# Reading a nanobody interface on 1857_t:CDS:1

The surface covered by this nanobody (VHH) is a patch of strands and loops that mixes hydrophobic and charged side chains. It belongs to 1857_t:CDS:1, a protein from Diversisporales, and the sequence shown may be just one domain.

Target: MYFRYINEEHPGITIEQITGKATELEVESCENISSVKRKFQDKEGIEPENQRLIFKDKPLDDKKMLSEYNIKNGDTLHLVVRLRGGSN

Starting nanobody: DVQLQESGGGLVQAGGSLRLSCAASGSIDGLWDMGWWRQAPGKEREFVARIDDDGDTQLADSVKGRFTISIDSAENTLALQMNRLKPEDTAVYYCFAVGDTLYWGQGTQVTVSS

Predicted starting complex, target first:
């Protein structure tokens, strides 16, 4: 008989665009910033290269994990998107 | 680093106009965006306007048709022309710039009396 892992909790964060528009994402603490940008792309259609994520006035490195910035469930990240007629 | 210095705030009667300026200095060649936010007493900060490095602009719905954002690249000066001001526009206006991080000015007070 196999035990199944259930009730795995995923941290949720808010992505607030510079315009004030907020998007909630389900993320994990071990997830890197590039993965967060792709999840945002899936919801909002903005290419990751046109996204700049900022937490507590620091730019987030695509290769680093959310946990490396001490980003926790319920935190808000700021996003600036390029205005080049939407996404590439 | 980028340094931002706002000016042009003050007291104005409803229906009047003000022009805010934000002088940018430092490592400004890498900026994506410049713009304005505002915060009224006891309220959350609110986006007002931004202009990107291609000159494209975005304004909040609450100020469209009344405010104009522009940049003088020769002077590295961001401007916000505010017309037909309302008491609801009363706030501290913050210049911001987006580069390697988000930079903020110290803010300039705009007060619109009825």
């Amino acid at each position: 008989m196999y035990f199944r892992y259930i009730n795995e909790e995923h941290p949720g964060i808010t992505i607030e665009q510079i315009t004030g528009k907020a998007t909630e994402l389900e993320v994990e603490s071990c997830e890197n910033i590039s993965s967060v940008k792709r999840k945002f792309q899936d919801k909002e259609g903005i290419e990751p290269e046109n996204q700049r994520l900022i937490f507590k006035d620091k730019p987030l490195d695509d290769k680093k994990m959310l946990s490396e910035y001490n980003i926790k469930n319920g935190d808000t990240l700021h996003l600036v998107v390029r205005l080049r007629g939407g996404s590439n | 680093d980028v340094q931002l210095q706002e000016s042009g705030g003050g007291l104005v009667q409803a229906g009047g106009s003000l022009r805010l300026s934000c002088a940018a200095s430092g490592s400004i060649d890498g900026l994506w965006d410049m713009g304005w936010w505002r915060q009224a007493p006891g309220k959350e900060r609110e986006f007002v306007a931004r202009i990107d490095d291609d000159g494209d602009t975005q304004l909040a719905d609450s100020v469209k048709g009344r405010f104009t954002i522009s940049i003088d690249s020769a002077e590295n000066t961001l401007a916000l022309q505010m017309n037909r001001l309302k008491p609801e526009d009363t706030a501290v206006y913050y210049c911001f710039a987006v580069g390697d991080t988000l930079y903020w000015g110290q803010g300039t007070q705009v007060t619109v009396s009825s």

Numbering runs sequentially along each chain rather than following an antibody scheme. All structures and outcomes here are computed predictions, with no laboratory measurement behind them. Each variant is built from, and compared with, the best design so far, called the parent sequence.

## The binder's three CDR loops

Problem: The starting nanobody has no reliable pose, so its residues have no assignable partners. What happens with W32F and D33Q in CDR1, plus F96W in CDR3?

Solution: The ranking is essentially unchanged, and the parent sequence stays. Resizing two aromatic side chains and removing a negative charge leaves the placement uncertain.

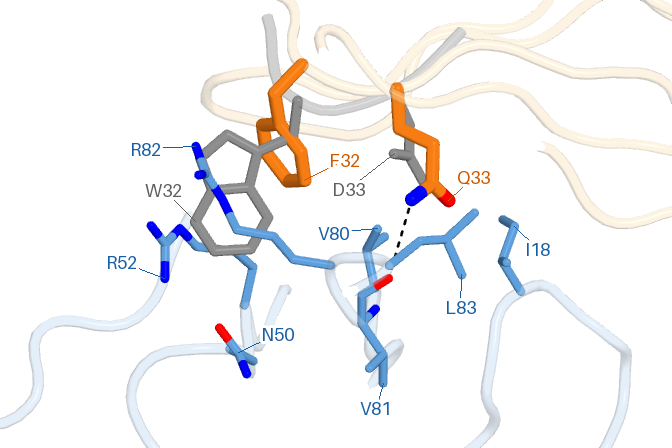
W32F and D33Q with target Arg52, Val80 and Arg82; close-ups show old side chains in gray, new ones in orange and target residues in blue. The close-ups each come from a single predicted structure, whose polar contacts are dashed; the text follows the consensus of the predictions, so the two can differ.

Problem: R50I and Q58L make two polar CDR2 residues hydrophobic, neither having a known partner. How does this variant compare?

Solution: It ranks lower and is dropped. The model still cannot place the binder with confidence, so contacts offer no explanation.

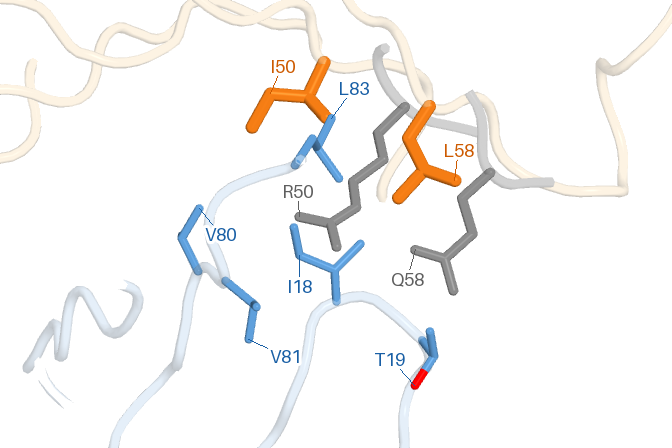
R50I and Q58L with target Ile18, Thr19 and Leu83.

Problem: W32E in CDR1 and G99E in CDR3 add acids, while D52W trades a CDR2 acid for a large ring. With no parent contacts to consult, what would you expect?

Solution: The modelled interface deteriorates, and the changes are discarded. No dependable pose emerges to show which is responsible.

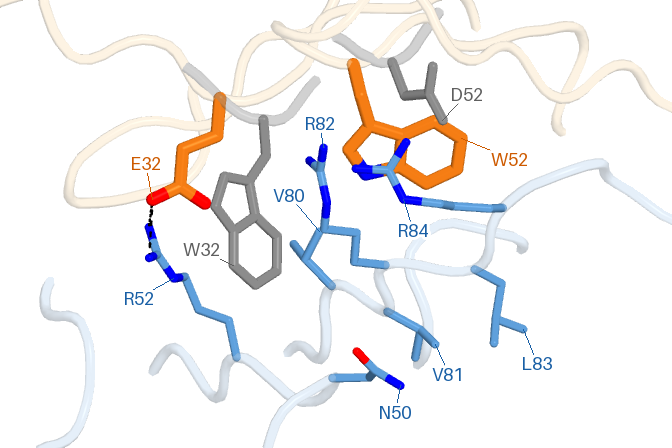
W32E and D52W with target Arg52, Arg82 and Leu83.

## CDR2 and its neighbours

Problem: D53E lengthens a CDR2 acid, D56T removes another, and L102R puts a positive charge in CDR3. The old residues have no established contacts. What follows?

Solution: The variant ranks about level, so the parent sequence remains. A pose does appear: binder Glu53 forms a salt bridge with target Arg82, Thr56 lies against the target's Leu83 and Arg84, and Arg102 meets its His78. Plausible contacts alone evidently need not raise the ranking.

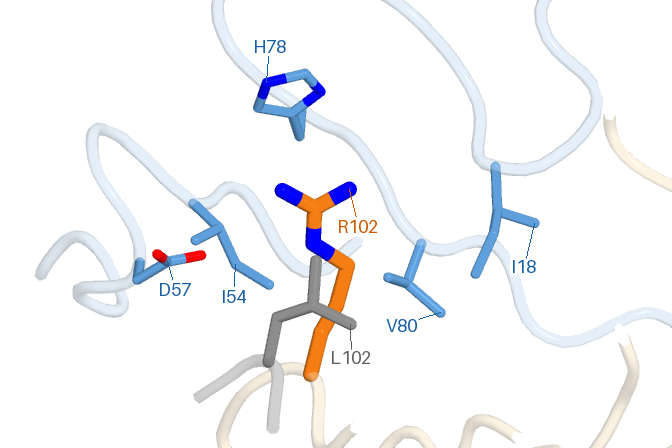
L102R with target Ile54, Asp57 and His78.

Problem: What comes of pairing W32F with D53F, which puts a ring in place of a CDR2 acid? Neither original residue has a defined partner.

Solution: Little changes in rank, and the pair is not kept. Binder Phe32 rests on target Arg52 and Arg82, a reasonable arrangement because aromatic faces pack well against arginine. Phe53 finds no consistent partner.

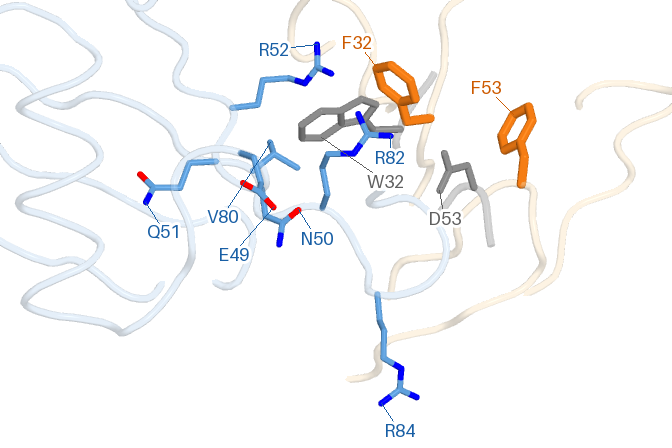
W32F and D53F with target Asn50, Arg52 and Arg82.

Problem: W32F now accompanies D56M, which gives CDR2 a flexible hydrophobic side chain. Starting from the same unplaced parent sequence, where does this variant land?

Solution: It comes out roughly even and is set aside. Its pose is too uncertain for contacts to be assigned.

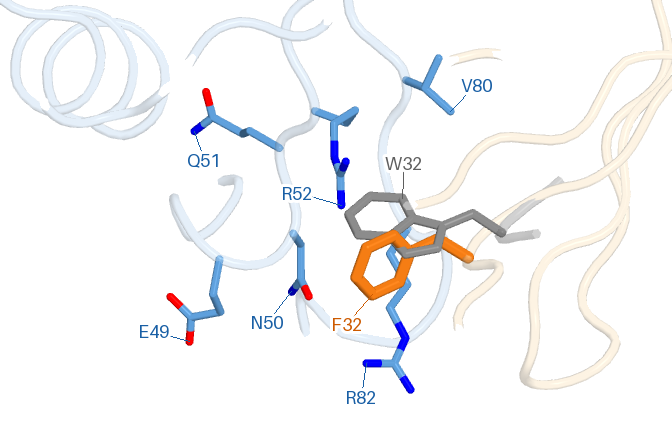
W32F with target Arg52, Val80 and Arg82.

## Around binder position 32

Problem: Take W32F and G99E together with D52Q, which replaces a CDR2 acid with a longer, neutral amide. None of the old residues has a known contact. What is the effect?

Solution: The modelled interface improves, and this variant becomes the parent sequence. Binder Phe32 packs against target Arg52, Val80 and Arg82. Gln52 lies along the target's Arg82 and Leu83 and hydrogen-bonds to the backbone of Val81 and Leu83. The backbone of binder Glu99 bonds to target Arg52.

Glutamine can both donate and accept hydrogen bonds, which probably suits exposed backbone. D52Q is the only change not tried earlier, but it is not isolated, so the credit stays with the combination.

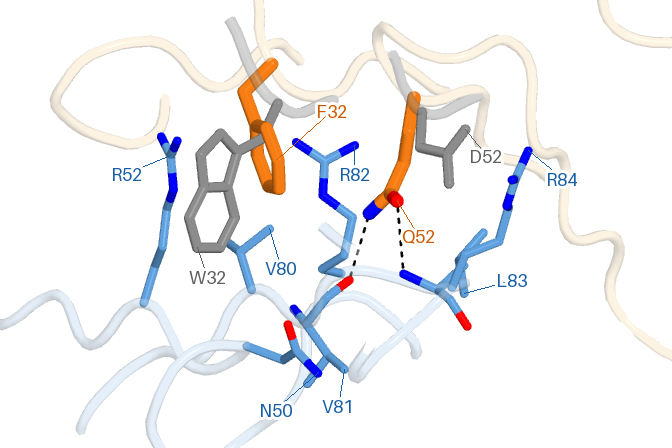
W32F and D52Q with target Arg52, Val81, Arg82 and Leu83.

Problem: Binder Phe32 touches target Arg52, Val80 and Arg82, and its neighbour Asp33 touches Val80. How do F32I and D33K fare in these CDR1 positions?

Solution: The variant ranks far lower and is rejected. The pose becomes unreliable again. Lysine may be unwelcome near the target's arginines, and isoleucine lacks the flat ring, but the two effects cannot be separated.

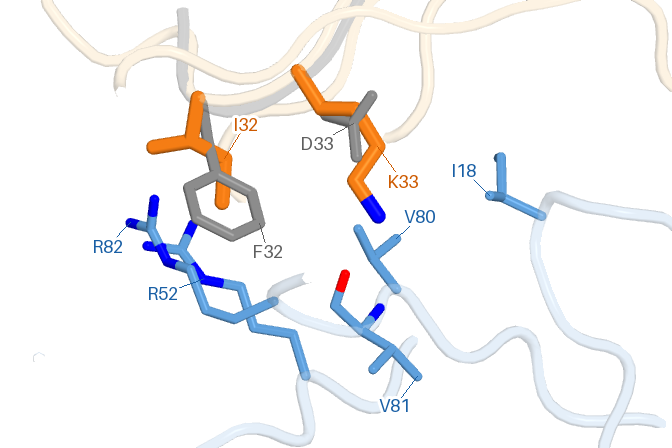
F32I and D33K, overlaid on the parent's pose, with target Arg52, Val80 and Arg82.

## The Leu83 side of the target

Problem: Binder Asp56 packs on target Leu83 and Arg84 and forms a salt bridge with the latter. In CDR3, Thr101 leans on target Asp57. What do D56M and T101G do?

Solution: This variant ranks higher, and both changes carry forward. Met56 gives up the salt bridge and lies against target Leu83 and Gly85. Gly101 only grazes the target's Ile54, Asp57 and Pro59, but binder Leu102 gains packing on Ile54 and a backbone-to-backbone hydrogen bond with Asp57.

Methionine plausibly suits the leucine surface, while glycine may let CDR3 settle closer. Either or both could account for the gain.

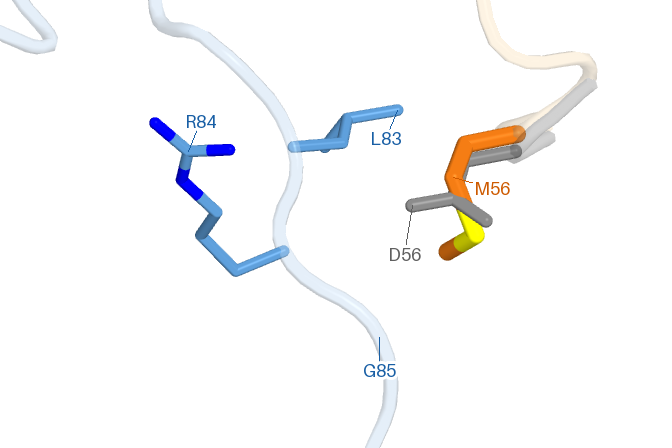
D56M with target Leu83, Arg84 and Gly85.

Problem: Binder Gln52 bonds to the backbone of target Val81 and Leu83 and packs on Arg82 and Leu83. Gln58 also touches Leu83, while Asp100 in CDR3 brushes target Arg52 and Pro59. What results from Q52D, Q58E and D100E?

Solution: The modelled interface deteriorates, so the parent sequence stands. Asp52 keeps the bond to Leu83 but loses the Val81 bond and the packing. Glu58 still touches Leu83, and Glu100 rests on Pro59. The shorter reach of aspartate is one likely cost, and extra charge beside a leucine may be another.

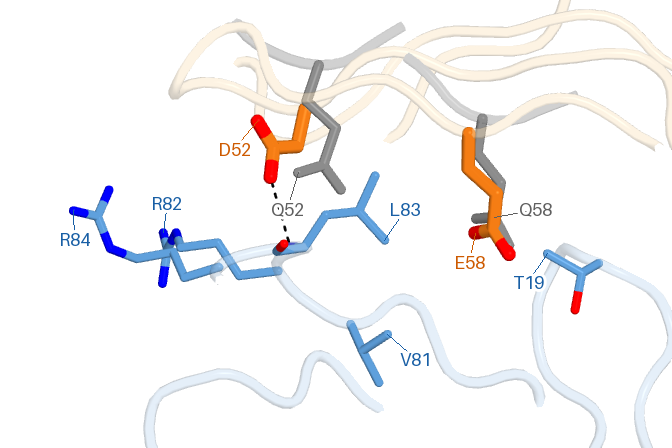
Q52D and Q58E with target Val81, Arg82 and Leu83.

Problem: Q52D and Q58E are applied to the same glutamines, this time with M56D, where the binder's methionine covers target Leu83 and Gly85. How does this set compare with the parent sequence?

Solution: It ranks much lower and is abandoned. Asp52 again holds only the Leu83 backbone bond. Asp56 and Glu58 both touch Leu83, and Asp56 does not recover its salt bridge with target Arg84. Clustering acids around a hydrophobic residue probably costs too much, though the previous variant also differs at position 100, so M56D is not isolated.

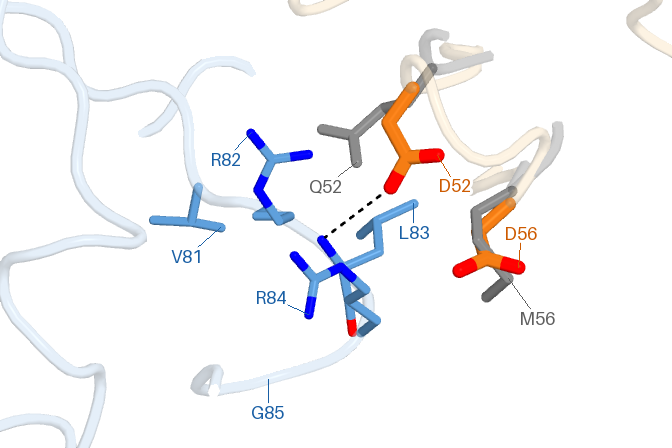
Q52D and M56D with target Arg82, Leu83 and Gly85.

Problem: Binder Arg50 packs on target Ile18 and Leu83 and bonds to the Val81 backbone. Asp53 pairs with target Arg82, and Phe96 touches Ile18. What is your prediction for R50K, D53G and F96L?

Solution: The modelled interface deteriorates sharply, and none is kept. No trustworthy pose remains. Lysine keeps the charge but lacks arginine's broad hydrogen-bonding group, glycine cannot form a salt bridge, and leucine offers less surface than phenylalanine. Any of these could contribute.

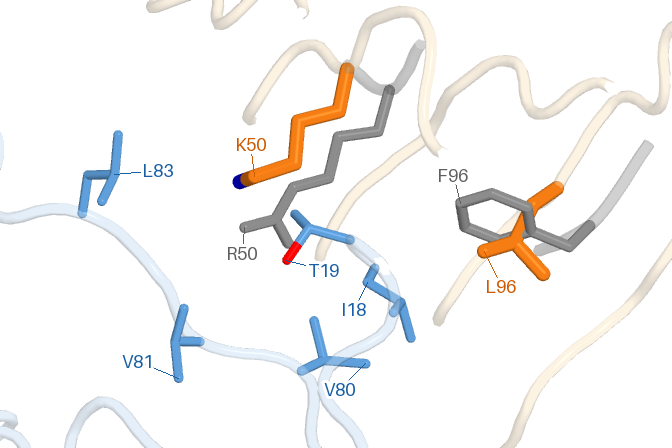
R50K and F96L with target Ile18, Val81 and Leu83.

## The target's Arg52, Val80 and Ile18

Problem: F32D puts an acid where the binder's ring meets target Arg52, Val80 and Arg82. D53E lengthens the acid paired with Arg82, and F96Y adds a hydroxyl to the ring on Ile18. Which way does the ranking go?

Solution: It barely moves, and the parent sequence is retained. Asp32 packs on target Arg52 and forms a salt bridge with it, Glu53 keeps the Arg82 pairing, and Tyr96 stays on Ile18. Binder Gln52 loses its bond to target Val81. The new charge pair may offset the lost contacts, suggesting that position 32 need not be aromatic.

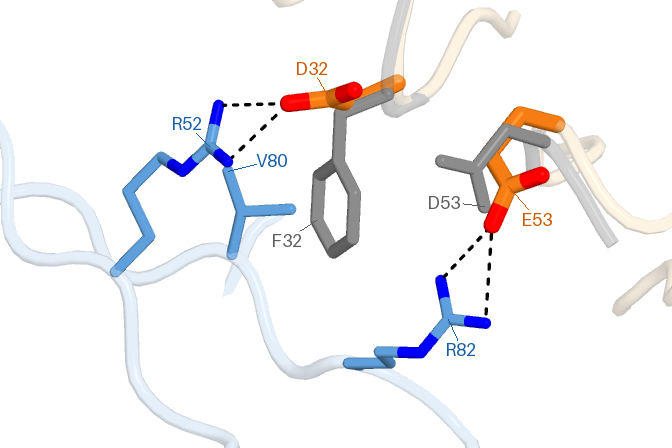
F32D and D53E with target Arg52, Val80 and Arg82.

Problem: F32E replaces that same ring with a longer acid. L102S alters a CDR3 leucine that packs on target Ile18 and Ile54 and shares a backbone hydrogen bond with Asp57. What happens?

Solution: The variant ranks lower and is not adopted. Glu32 forms a salt bridge with target Arg52. Ser102 keeps Ile54 and the backbone bond and adds a hydrogen bond to Asp57, but loses Ile18. Elsewhere, binder Met56 gains target Arg84 and Val98 gains Arg52, while Gln52 loses its Val81 bond and Gln58 leaves Leu83.

Since an acid at 32 is tolerated in the preceding variant, reduced hydrophobic cover at 102 is a reasonable, unproven suspect.

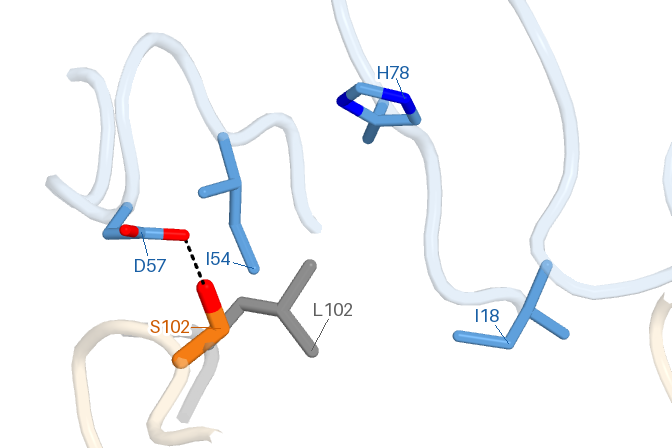
L102S with target Ile18, Ile54 and Asp57.

Problem: Binder Phe32 sits against target Arg52, Val80 and Arg82, Asp33 against Val80, and Gln58 against Leu83. How does the design respond to F32W, D33P and Q58E?

Solution: Its rank falls steeply, leaving the parent sequence in place. The model can no longer settle on a pose. Tryptophan may crowd the site, proline may distort CDR1, and Q58E has appeared only in lower-ranking variants, so the cause is unresolved.

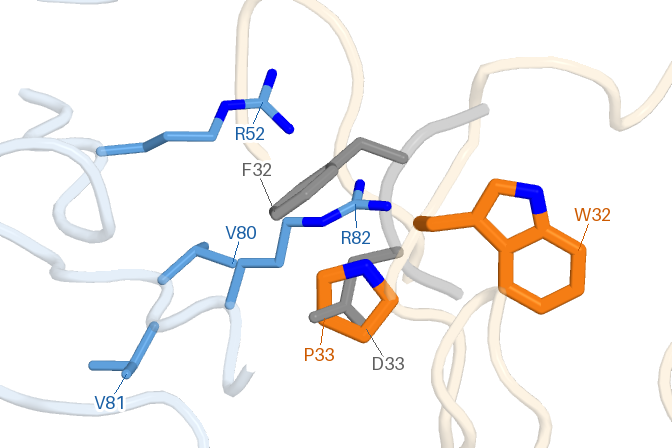
F32W and D33P with target Arg52, Val80 and Arg82.

Problem: Binder Asp33 touches target Val80, Thr57 in CDR2 scarcely reaches Leu83, and Phe96 rests on Ile18. What do D33Q, T57N and F96W bring?

Solution: The modelled interface improves, and all three are kept. Gln33 stays on Val80 and adds a hydrogen bond to the target's Val81 backbone. Trp96 packs on Ile18, while Asn57 remains marginal. The backbone of binder Phe32 now bonds to target Arg82, and framework Phe47 reaches Ile18. In exchange, Gln52 loses its Val81 bond, Gln58 its Leu83 contact, and Glu99 its bond to target Arg52.

Better backbone pairing and fuller cover of Ile18 may explain the gain. D33Q and F96W bring no benefit in the first variant, so their value likely depends on the surrounding sequence.

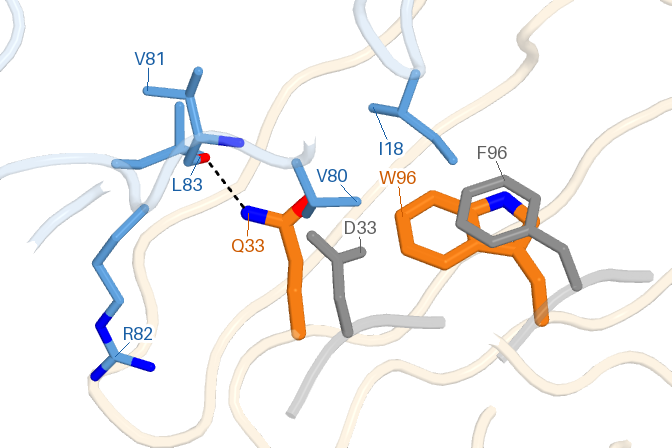
D33Q and F96W with target Ile18, Val80 and Val81.

## The whole interface

That last variant is the best overall, carrying W32F, D33Q, D52Q, D56M, T57N, F96W, G99E and T101G. It ranks far above the start, although its predicted interface is only moderately confident.

Final nanobody: DVQLQESGGGLVQAGGSLRLSCAASGSIDGLFQMGWWRQAPGKEREFVARIQDDGMNQLADSVKGRFTISIDSAENTLALQMNRLKPEDTAVYYCWAVEDGLYWGQGTQVTVSS

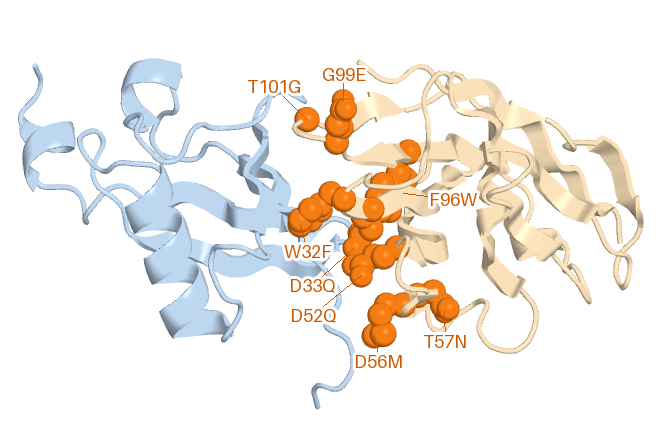
The final complex, with the target in pale blue, the binder in pale orange and side chains that differ from the start as orange spheres.

## What this target wants

Along target Val80 to Gly85, the predictions favor backbone hydrogen bonding, supplied by binder Gln33, Arg50 and Gln52, with Met56 covering Leu83. Target Arg82 takes salt bridges from binder Asp53 and Asp54. Binder Phe32 spans target Arg52, Val80 and Arg82, although aspartate there is tolerated in one combination.

Around target Ile18, the predictions favor large hydrophobic side chains: binder Trp96, Leu102 and the framework's Trp37 and Phe47. Leu102 also reaches target Ile54 and pairs with the Asp57 backbone, next to a flexible Gly101.

They disfavor acids clustered around target Leu83, lysine or proline at binder position 33, replacing binder Arg50, and smaller side chains facing target Ile18. Each of these cautions is an inference from changes made in groups.